# Designing a minibinder against TerB

The target is a bacterial tellurite resistance protein, TerB, or possibly one domain of it. Its binding site is a largely helical, hydrophobic surface bordered by acidic residues.

Target sequence: MSKVDLKAFADEILADGVIDEQEVARIKEVIFEDGVIDKEEAEFLFSLNDAVSGKANCPQWKDLMVEAIVSYLLDDEKSPGSVDDDEGKWLVAMIEGDGKLDDVEKAVLLALSEKASSISPELKSKLDSLVQ

Starting binder, 88 residues: QSLLAQAYAALDRALANGNRRAAIIAFLTIIIIDNAIDNEAERRAEEQAEQQGQQGLSRRQRRRRRRRRRRLRRRLLFRRLRRRLNHQ

Here is the predicted structure of the unmutated complex.
Amino acid sequence: MSKVDLKAFADEILADGVIDEQEVARIKEVIFEDGVIDKEEAEFLFSLNDAVSGKANCPQWKDLMVEAIVSYLLDDEKSPGSVDDDEGKWLVAMIEGDGKLDDVEKAVLLALSEKASSISPELKSKLDSLVQ
Amino acid sequence: QSLLAQAYAALDRALANGNRRAAIIAFLTIIIIDNAIDNEAERRAEEQAEQQGQQGLSRRQRRRRRRRRRRLRRRLLFRRLRRRLNHQ
């Protein structure tokens, strides 16, 4: 990545707060390159999504969020393939900021409902109420 | 002024103004620039070692050590910047 490319990226991000395909690739390279993220990185991804919510999102941003958060929740040692009570409460807290779901957050929830072998009752209740 | 210094200045301005959206974007920019600088430094060190014929570790061993160092560096950077964002 050249010095000129970084300046253009920084100016674009700071100027309008929109994430395009190139920016998604850079975020993935830095945060999700080895296919594993930790809790702090997952929380940052939700914060970034809030910062860019309502913008002209490229589809790849949604894809990255879904892949990263689903793998974070389903690949843990305590509850492989399942979303346990603590993870469910955490996810509800990350999503429930102002009470509105954006399309990225809905995609995360739908992907979990399809891929998890089980999910906590609290998360399931939120899923049912928000899909409505 | 370096790109990294500019990104930190943007974070400081966003925090001083209470602009969480701008602070999150500046934080992303810092992470991306820091990673790019680290990659370039590693590339130059590899080229210099090959030009001088130096043979400490194999290329595979150097890649593994680089991955571990990068993960630790990223984790520490995230902790530091998260504290500033959530200041508590």
């Amino acid at each position: 990545m050249s010095k000129v490319d970084l300046k253009a990226f920084a100016d674009e991000i700071l100027a309008d707060g929109v994430i395009d395909e190139q920016e998604v690739a850079r975020i993935k390279e830095v945060i999700f390159e080895d296919g594993v993220i930790d809790k702090e990185e997952a929380e940052f991804l939700f914060s970034l999504n809030d910062a860019v919510s309502g913008k002209a999102n490229c589809p790849q941003w949604k894809d990255l969020m879904v892949e990263a958060i689903v793998s974070y929740l389903l690949d843990d040692e305590k509850s492989p393939g399942s979303v346990d009570d603590d993870e469910g409460k955490w996810l509800v807290a990350m999503i429930e900021g102002d009470g509105k779901l954006d399309d990225v957050e809905k995609a995360v929830l739908l992907a979990l409902s399809e891929k998890a072998s089980s999910i906590s009752p609290e998360l399931k209740s939120k899923l049912d109420s928000l899909v409505q | 002024q370096s790109l990294l210094a500019q990104a930190y200045a943007a974070l400081d301005r966003a925090l001083a103004n209470g602009n969480r959206r701008a602070a999150i974007i500046a934080f992303l920019t810092i992470i991306i620039i820091d990673n790019a600088i680290d990659n370039e430094a590693e590339r130059r060190a590899e080229e210099q070692a090959e030009q001088q014929g130096q043979q400490g570790l194999s290329r595979r061993q150097r890649r593994r050590r680089r991955r571990r160092r990068r993960r630790l560096r990223r984790r520490l950077l995230f902790r530091r910047l998260r504290r500033r964002l959530n200041h508590q």

Nothing here is measured: all structures and outcomes are computational predictions. Each step alters the template, meaning the best design so far, and is compared with it. Changes are always made in the binder.

## 1. Arg70Gln

Binder Arg70, in helix 3, forms a salt bridge with target Glu33. With glutamine there, computed binding goes down sharply. Gln70 holds no steady contact, and new polar contacts elsewhere do not compensate. The acidic loop probably needs a positive partner.

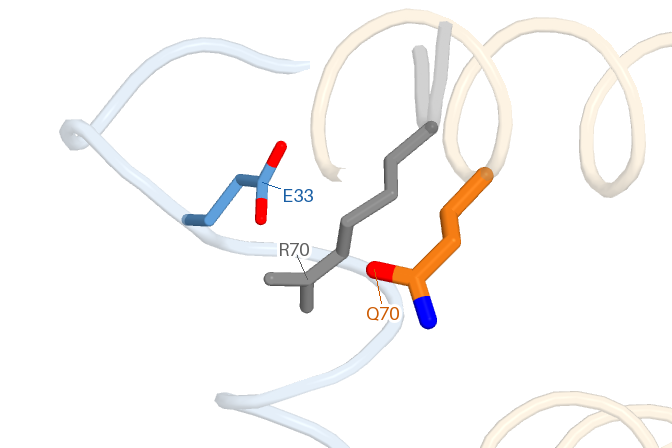
Arg70Gln beside target Glu33, with the old side chain gray, the new one orange and target residues blue. Dashes in these pictures mark polar contacts in a single prediction; the text follows the consensus of the predictions, so the two can differ.

## 2. Arg21Trp/Arg74Asn

Binder Arg21, in helix 2, touches target Ala51 and hydrogen-bonds to its backbone. Arg74, in helix 3, bonds to the target's Val30 backbone and pairs with Glu41. Computed binding goes far down, leaving no reliable docking arrangement. The lost salt bridge, the bulky tryptophan or both could be responsible.

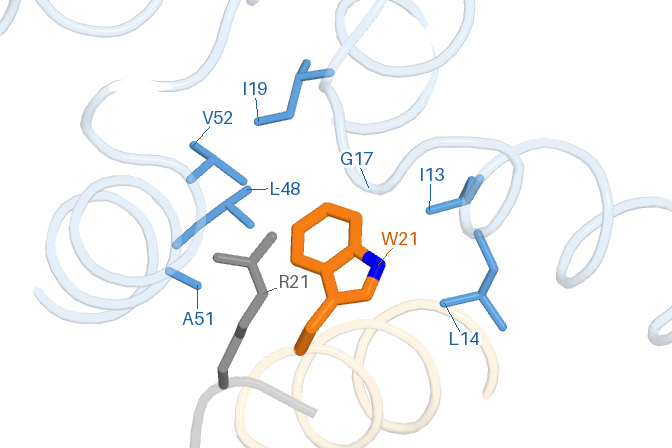
Arg21Trp among target Ile13, Leu14, Ile19, Leu48 and Ala51.

## 3. Ile25Ala/Leu28Ile

In binder helix 2, Ile25 rests on target Ile13 and Leu14, and Leu28 on Ile27, Phe44 and Leu48. The pair sends computed binding steeply down. The binder's position becomes uncertain, perhaps because shrinking one side chain and reshaping its neighbor spoils the hydrophobic fit.

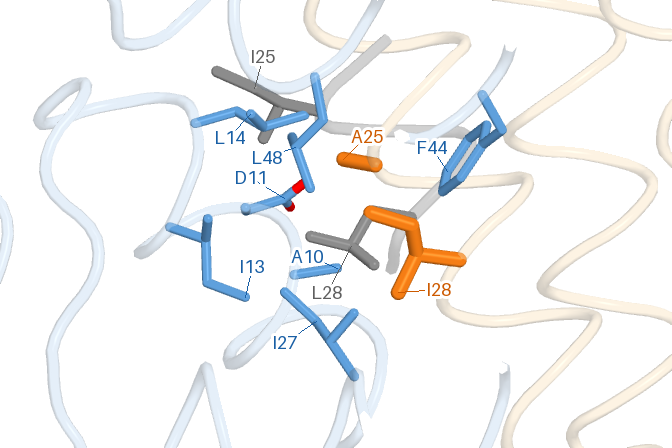
Ile25Ala/Leu28Ile with target Ile13, Leu14, Ile27, Phe44 and Leu48.

## 4. Ile24Leu/Ala26Gly

Binder Ile24 lies against target Phe44, Ser47, Leu48 and Ala51, while Ala26 grazes Leu14. Computed binding goes down. Leu24 keeps only Phe44 and Ser47, Gly26 has no stable contact, and binder Leu28 loses Leu48. Poorer packing and glycine's tendency to loosen helices are both plausible causes.

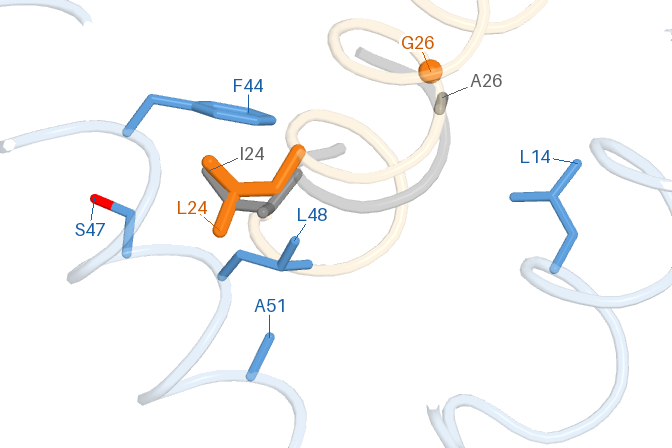
Ile24Leu/Ala26Gly with target Leu14, Phe44, Ser47, Leu48 and Ala51.

## 5. Arg21Thr

Besides bonding to target Ala51, binder Arg21 sits near the like-charged Lys55. Threonine leaves computed binding about level, and the template stays. Thr21 still touches Ala51; losing the hydrogen bond may be offset by relieving the repulsion.

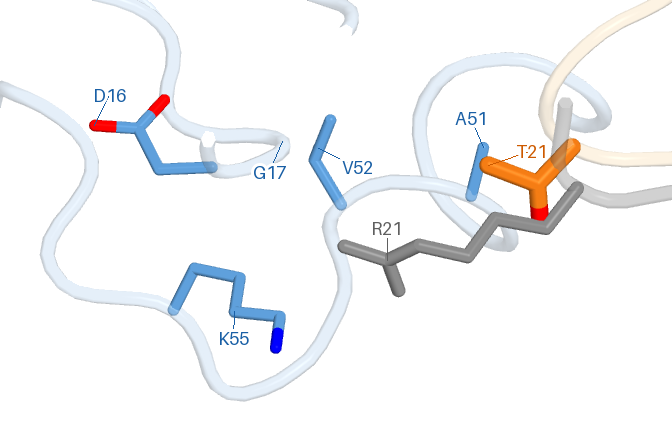
Arg21Thr near target Asp16, Ala51 and Lys55.

## 6. Leu28Ile/Phe78Arg

Binder Leu28 and Phe78, from helices 2 and 3, both touch target Phe44, and Phe78 also meets target Ile31 and Glu41. Computed binding goes down heavily, with no dependable placement of the binder. A charge may suit this hydrophobic patch poorly, though Leu28Ile, shared with step 3, is also suspect.

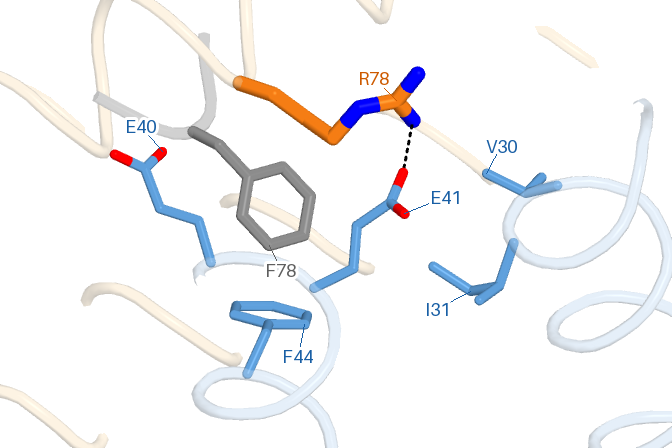
Phe78Arg near target Ile31, Glu40, Glu41 and Phe44.

## 7. Ile25Leu

Binder Ile25 contacts target Ile13 and Leu14. With leucine, computed binding goes up, and this design becomes the template. Leu25 lies on Ile13 and Gly17. Elsewhere, binder Leu28 reaches target Ile13, Arg74 reaches target Ile31, and Arg21 bonds to the Asp16 backbone. Leucine branches farther from the backbone, which may let the helix settle more snugly.

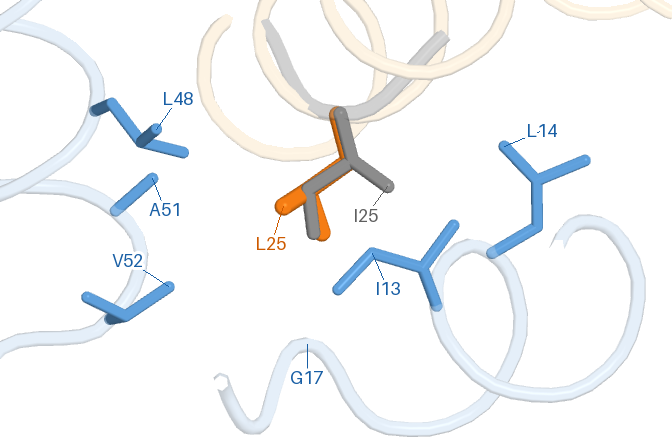
Ile25Leu with target Ile13, Leu14, Gly17 and Leu48.

## 8. Asn35Tyr

Binder Asn35, in helix 2, touches target Val30. Computed binding hardly moves with tyrosine, so the change is not kept. Tyr35 adds packing and a hydrogen bond to target Glu29, but binder Asn39 loses its own bond to Glu29 and some hydrophobic contacts rearrange. Gains and losses seem to cancel.

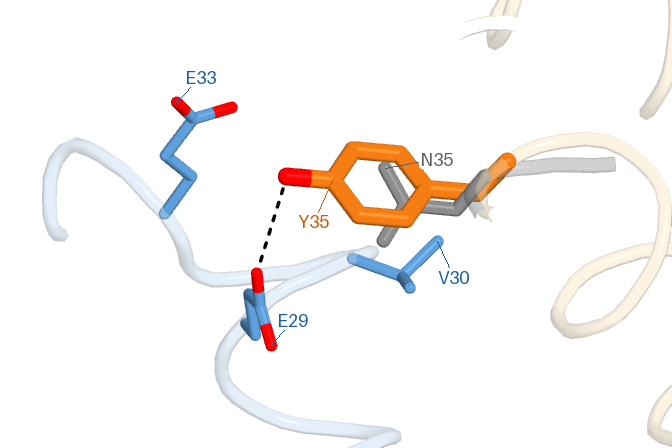
Asn35Tyr beside target Glu29, Val30 and Glu33.

## 9. Arg21Asn/Arg79His

Binder Arg21 now bonds to the backbones of target Asp16 and Ala51, while Arg79, in helix 3, only brushes Glu40. Computed binding goes a long way down, and the docking is uncertain. Since the earlier template tolerated Thr21, the contacts offer no clear explanation.

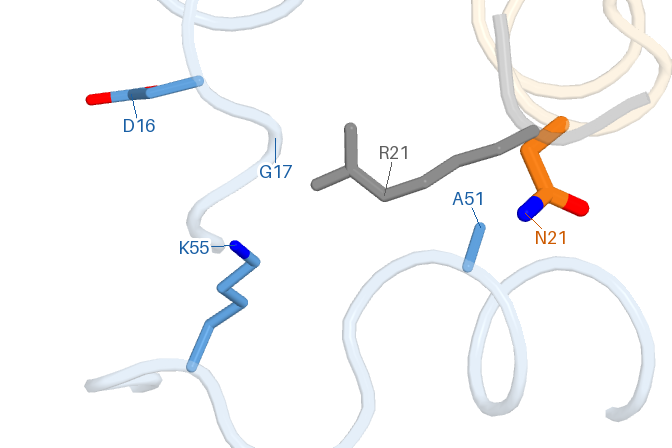
Arg21Asn, overlaid on the template's pose, near target Asp16, Ala51 and Lys55.

## 10. Arg20Tyr/Ile33Phe

In binder helix 2, Arg20 skims target Ser47 and Ile33 rests on Leu6. Together the changes take computed binding far down. No trustworthy arrangement emerges. Either ring might crowd the interface or disturb the binder's fold.

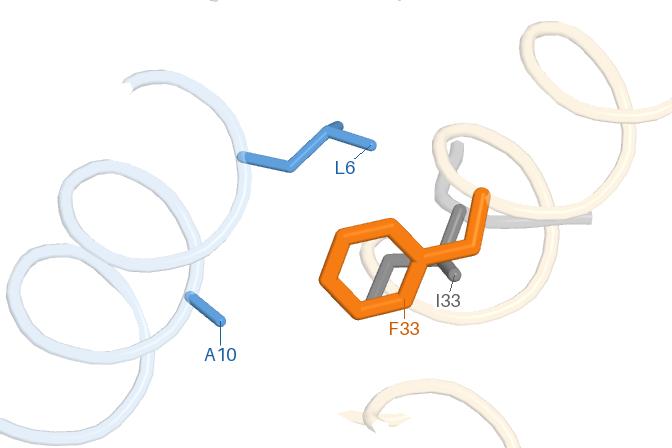
Ile33Phe, overlaid on the template's pose, near target Leu6 and Ala10.

## 11. Ala22Gln/Thr29Val

Binder Ala22 has no steady target contact, and Thr29, farther along helix 2, touches target Ala10. Computed binding goes up, and both changes enter the template. Gln22 hydrogen-bonds to the target's Leu14 backbone, while Val29 covers Ala10, Ile13 and Leu14. Swapping a hydroxyl for a methyl likely suits this nonpolar surface, but either change could account for the gain.

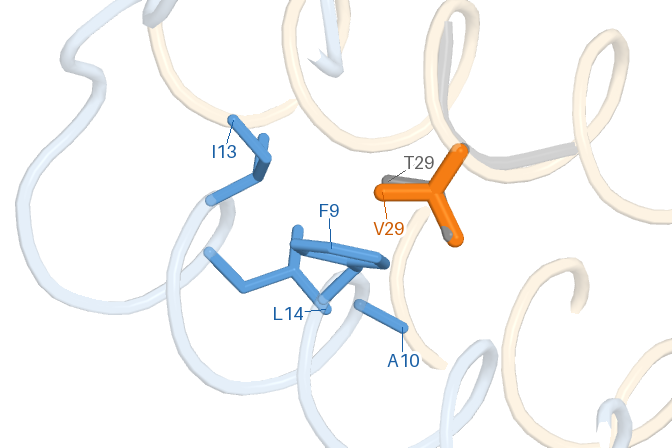
Thr29Val with target Phe9, Ala10, Ile13 and Leu14.

## 12. Ile31Met/Asn35Tyr

Binder Ile31, in helix 2, meets target Val30 and Phe44; Asn35 meets Val30. Here computed binding goes down. Met31 additionally reaches target Ile31, but binder Phe78 loses that contact, and Tyr35 again replaces Asn39 in bonding to Glu29. Tyr35 alone was neutral on the previous template, so methionine displacing Phe78 is the likelier cause.

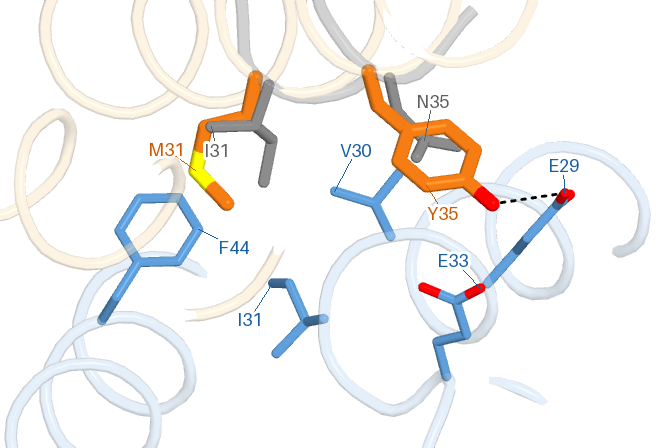
Ile31Met/Asn35Tyr with target Glu29, Val30, Ile31 and Phe44.

## 13. Phe78Leu

Binder Phe78 spans target Ile31, Glu41 and Phe44. Leucine brings computed binding down. It retains Glu41 and Phe44 but misses Ile31, suggesting that it is too small to fill the space.

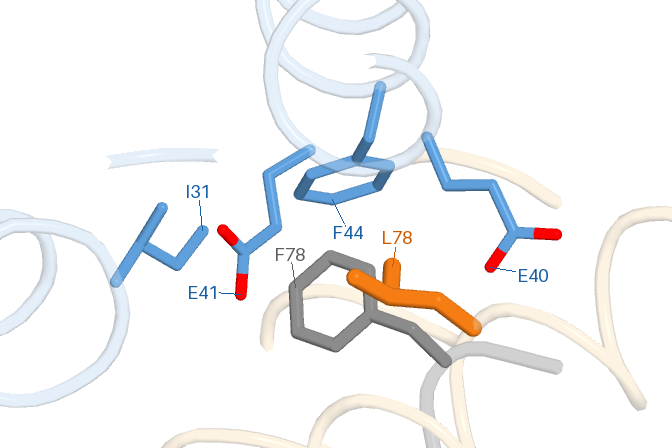
Phe78Leu with target Ile31, Glu41 and Phe44.

## 14. Leu3Met/Val29Gly

Binder Leu3, in helix 1, touches target Leu6 and Lys7, while Val29 covers Ala10, Ile13 and Leu14. Down goes computed binding. Met3 keeps its contacts and adds target Lys3, whereas Gly29 merely grazes Phe9. The missing valine side chain is the more probable cause, though it is not tested alone.

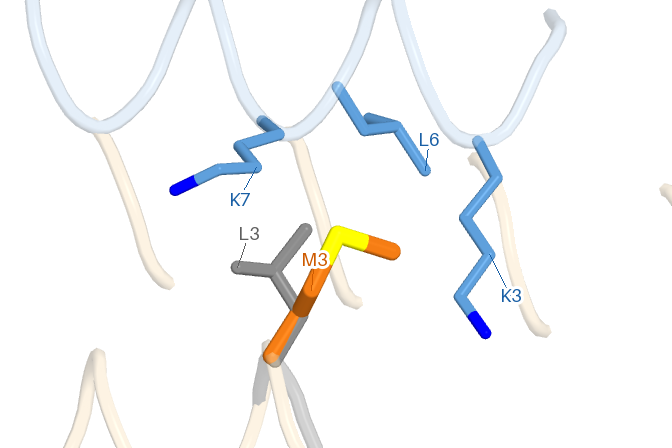
Leu3Met beside target Lys3, Leu6 and Lys7.

## 15. Phe78Tyr

This change adds a hydroxyl to the binder ring lying on target Ile31, Glu41 and Phe44. Computed binding goes down. Tyr78 touches Glu40 and Phe44, leaving Ile31 just as Leu78 did, and new polar contacts from binder Arg71 do not make up the difference. The hydroxyl may draw the ring toward the acidic rim.

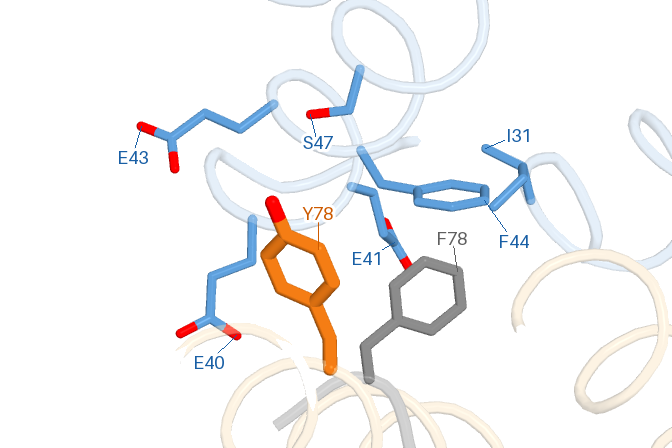
Phe78Tyr with target Ile31, Glu40, Glu41 and Phe44.

## 16. Ile32Pro/Phe78Thr

Binder Ile32, in helix 2, leans on target Arg26, and Phe78 on target Ile31, Glu41 and Phe44. The result is a large move down in computed binding. The binder shifts: Pro32 meets Leu6, Phe9 and Val30, Thr78 has no lasting contact, and Arg21 loses both backbone bonds. Proline may distort the helix while threonine leaves a gap.

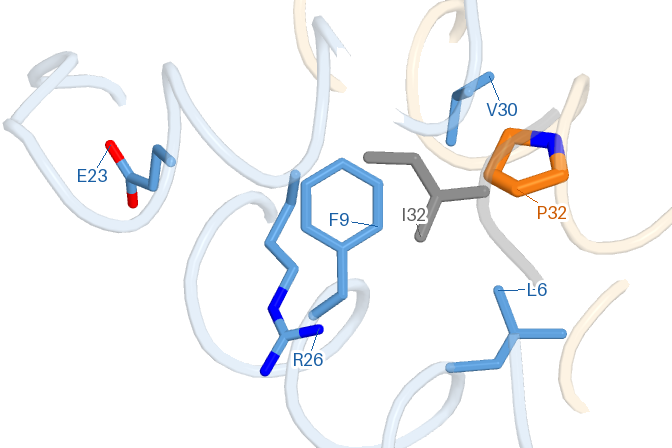
Ile32Pro among target Leu6, Phe9, Arg26 and Val30.

## 17. Ile31Met/Arg71Phe

Binder Ile31 touches target Val30 and Phe44, and Arg71, in helix 3, pairs with Asp34. These changes push computed binding down. Met31 keeps only Val30, and Phe71 lies against Glu33, whose salt bridge passes from binder Arg70 to Arg74. Both weaker packing and lost charge pairing could contribute.

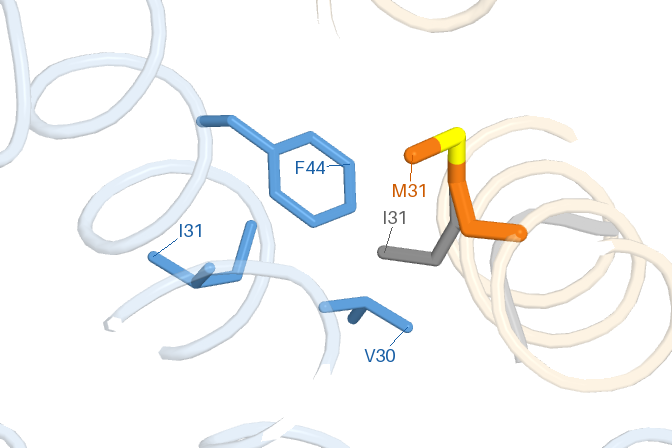
Ile31Met with target Val30, Ile31 and Phe44.

## 18. Ala26Asp/Ala36Pro

In binder helix 2, Ala26 grazes target Leu14 and Ala36 touches Leu6. Computed binding goes down by a wide margin. Asp26 still only grazes Leu14, Pro36 loses Leu6, and hydrogen bonds from binder Arg21, Gln22 and Asn39 disappear. A charge beside a nonpolar surface or a proline-strained helix could explain this.

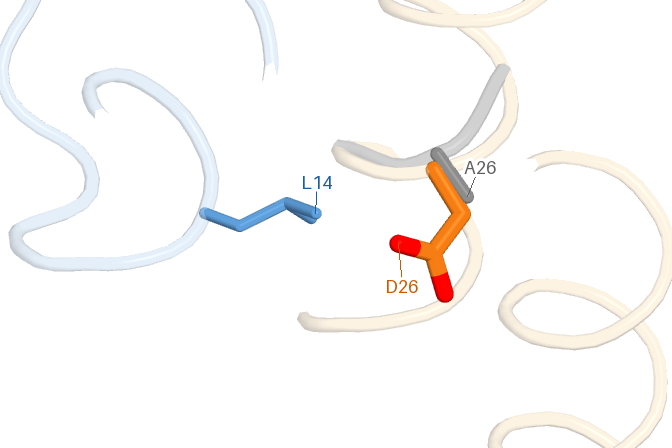
Ala26Asp beside target Leu14.

## The final design

The best design comes from step 11 and carries Ala22Gln/Ile25Leu/Thr29Val. Its computed binding is far above that of the start, and its interface is predicted with confidence.

Final sequence: QSLLAQAYAALDRALANGNRRQAILAFLVIIIIDNAIDNEAERRAEEQAEQQGQQGLSRRQRRRRRRRRRRLRRRLLFRRLRRRLNHQ

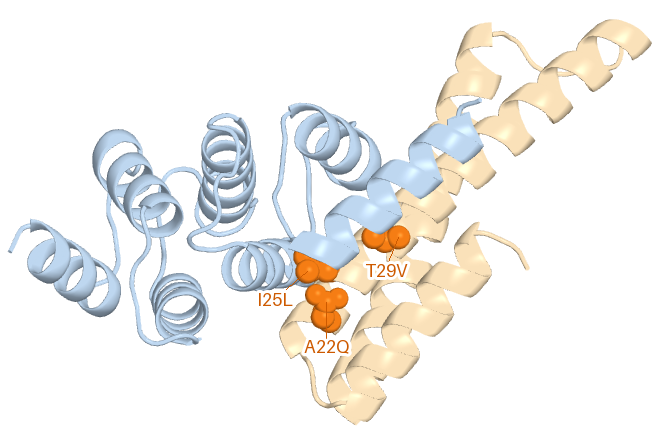
The final complex, with the target pale blue, the binder pale orange and side chains that differ from the start as orange spheres.

## What TerB wants from a binder

The predictions favor an aliphatic face on binder helix 2. Leu25 and Val29 cover the target around Ile13, while Ile24, Leu28 and Ile31 fit around Val30, Phe44 and Leu48. Shape matters even between isomers, as Ile25Leu shows. On helix 3, phenylalanine is preferred at 78, where it reaches both target Ile31 and Phe44; leucine and tyrosine each fare worse.

Around this core, the predictions favor positive partners for the target's acids: binder Arg70 for Glu33, Arg71 for Asp34 and Arg74 for Glu41, though only Arg70 is tested alone. Binder Gln22 adds a backbone hydrogen bond at the edge, and positions 21 and 35 tolerate threonine and tyrosine respectively.

Avoid shrinking the core side chains or removing the helix 3 salt bridges. Glycine and proline in helix 2 also look unfavorable, although each appears only alongside another change.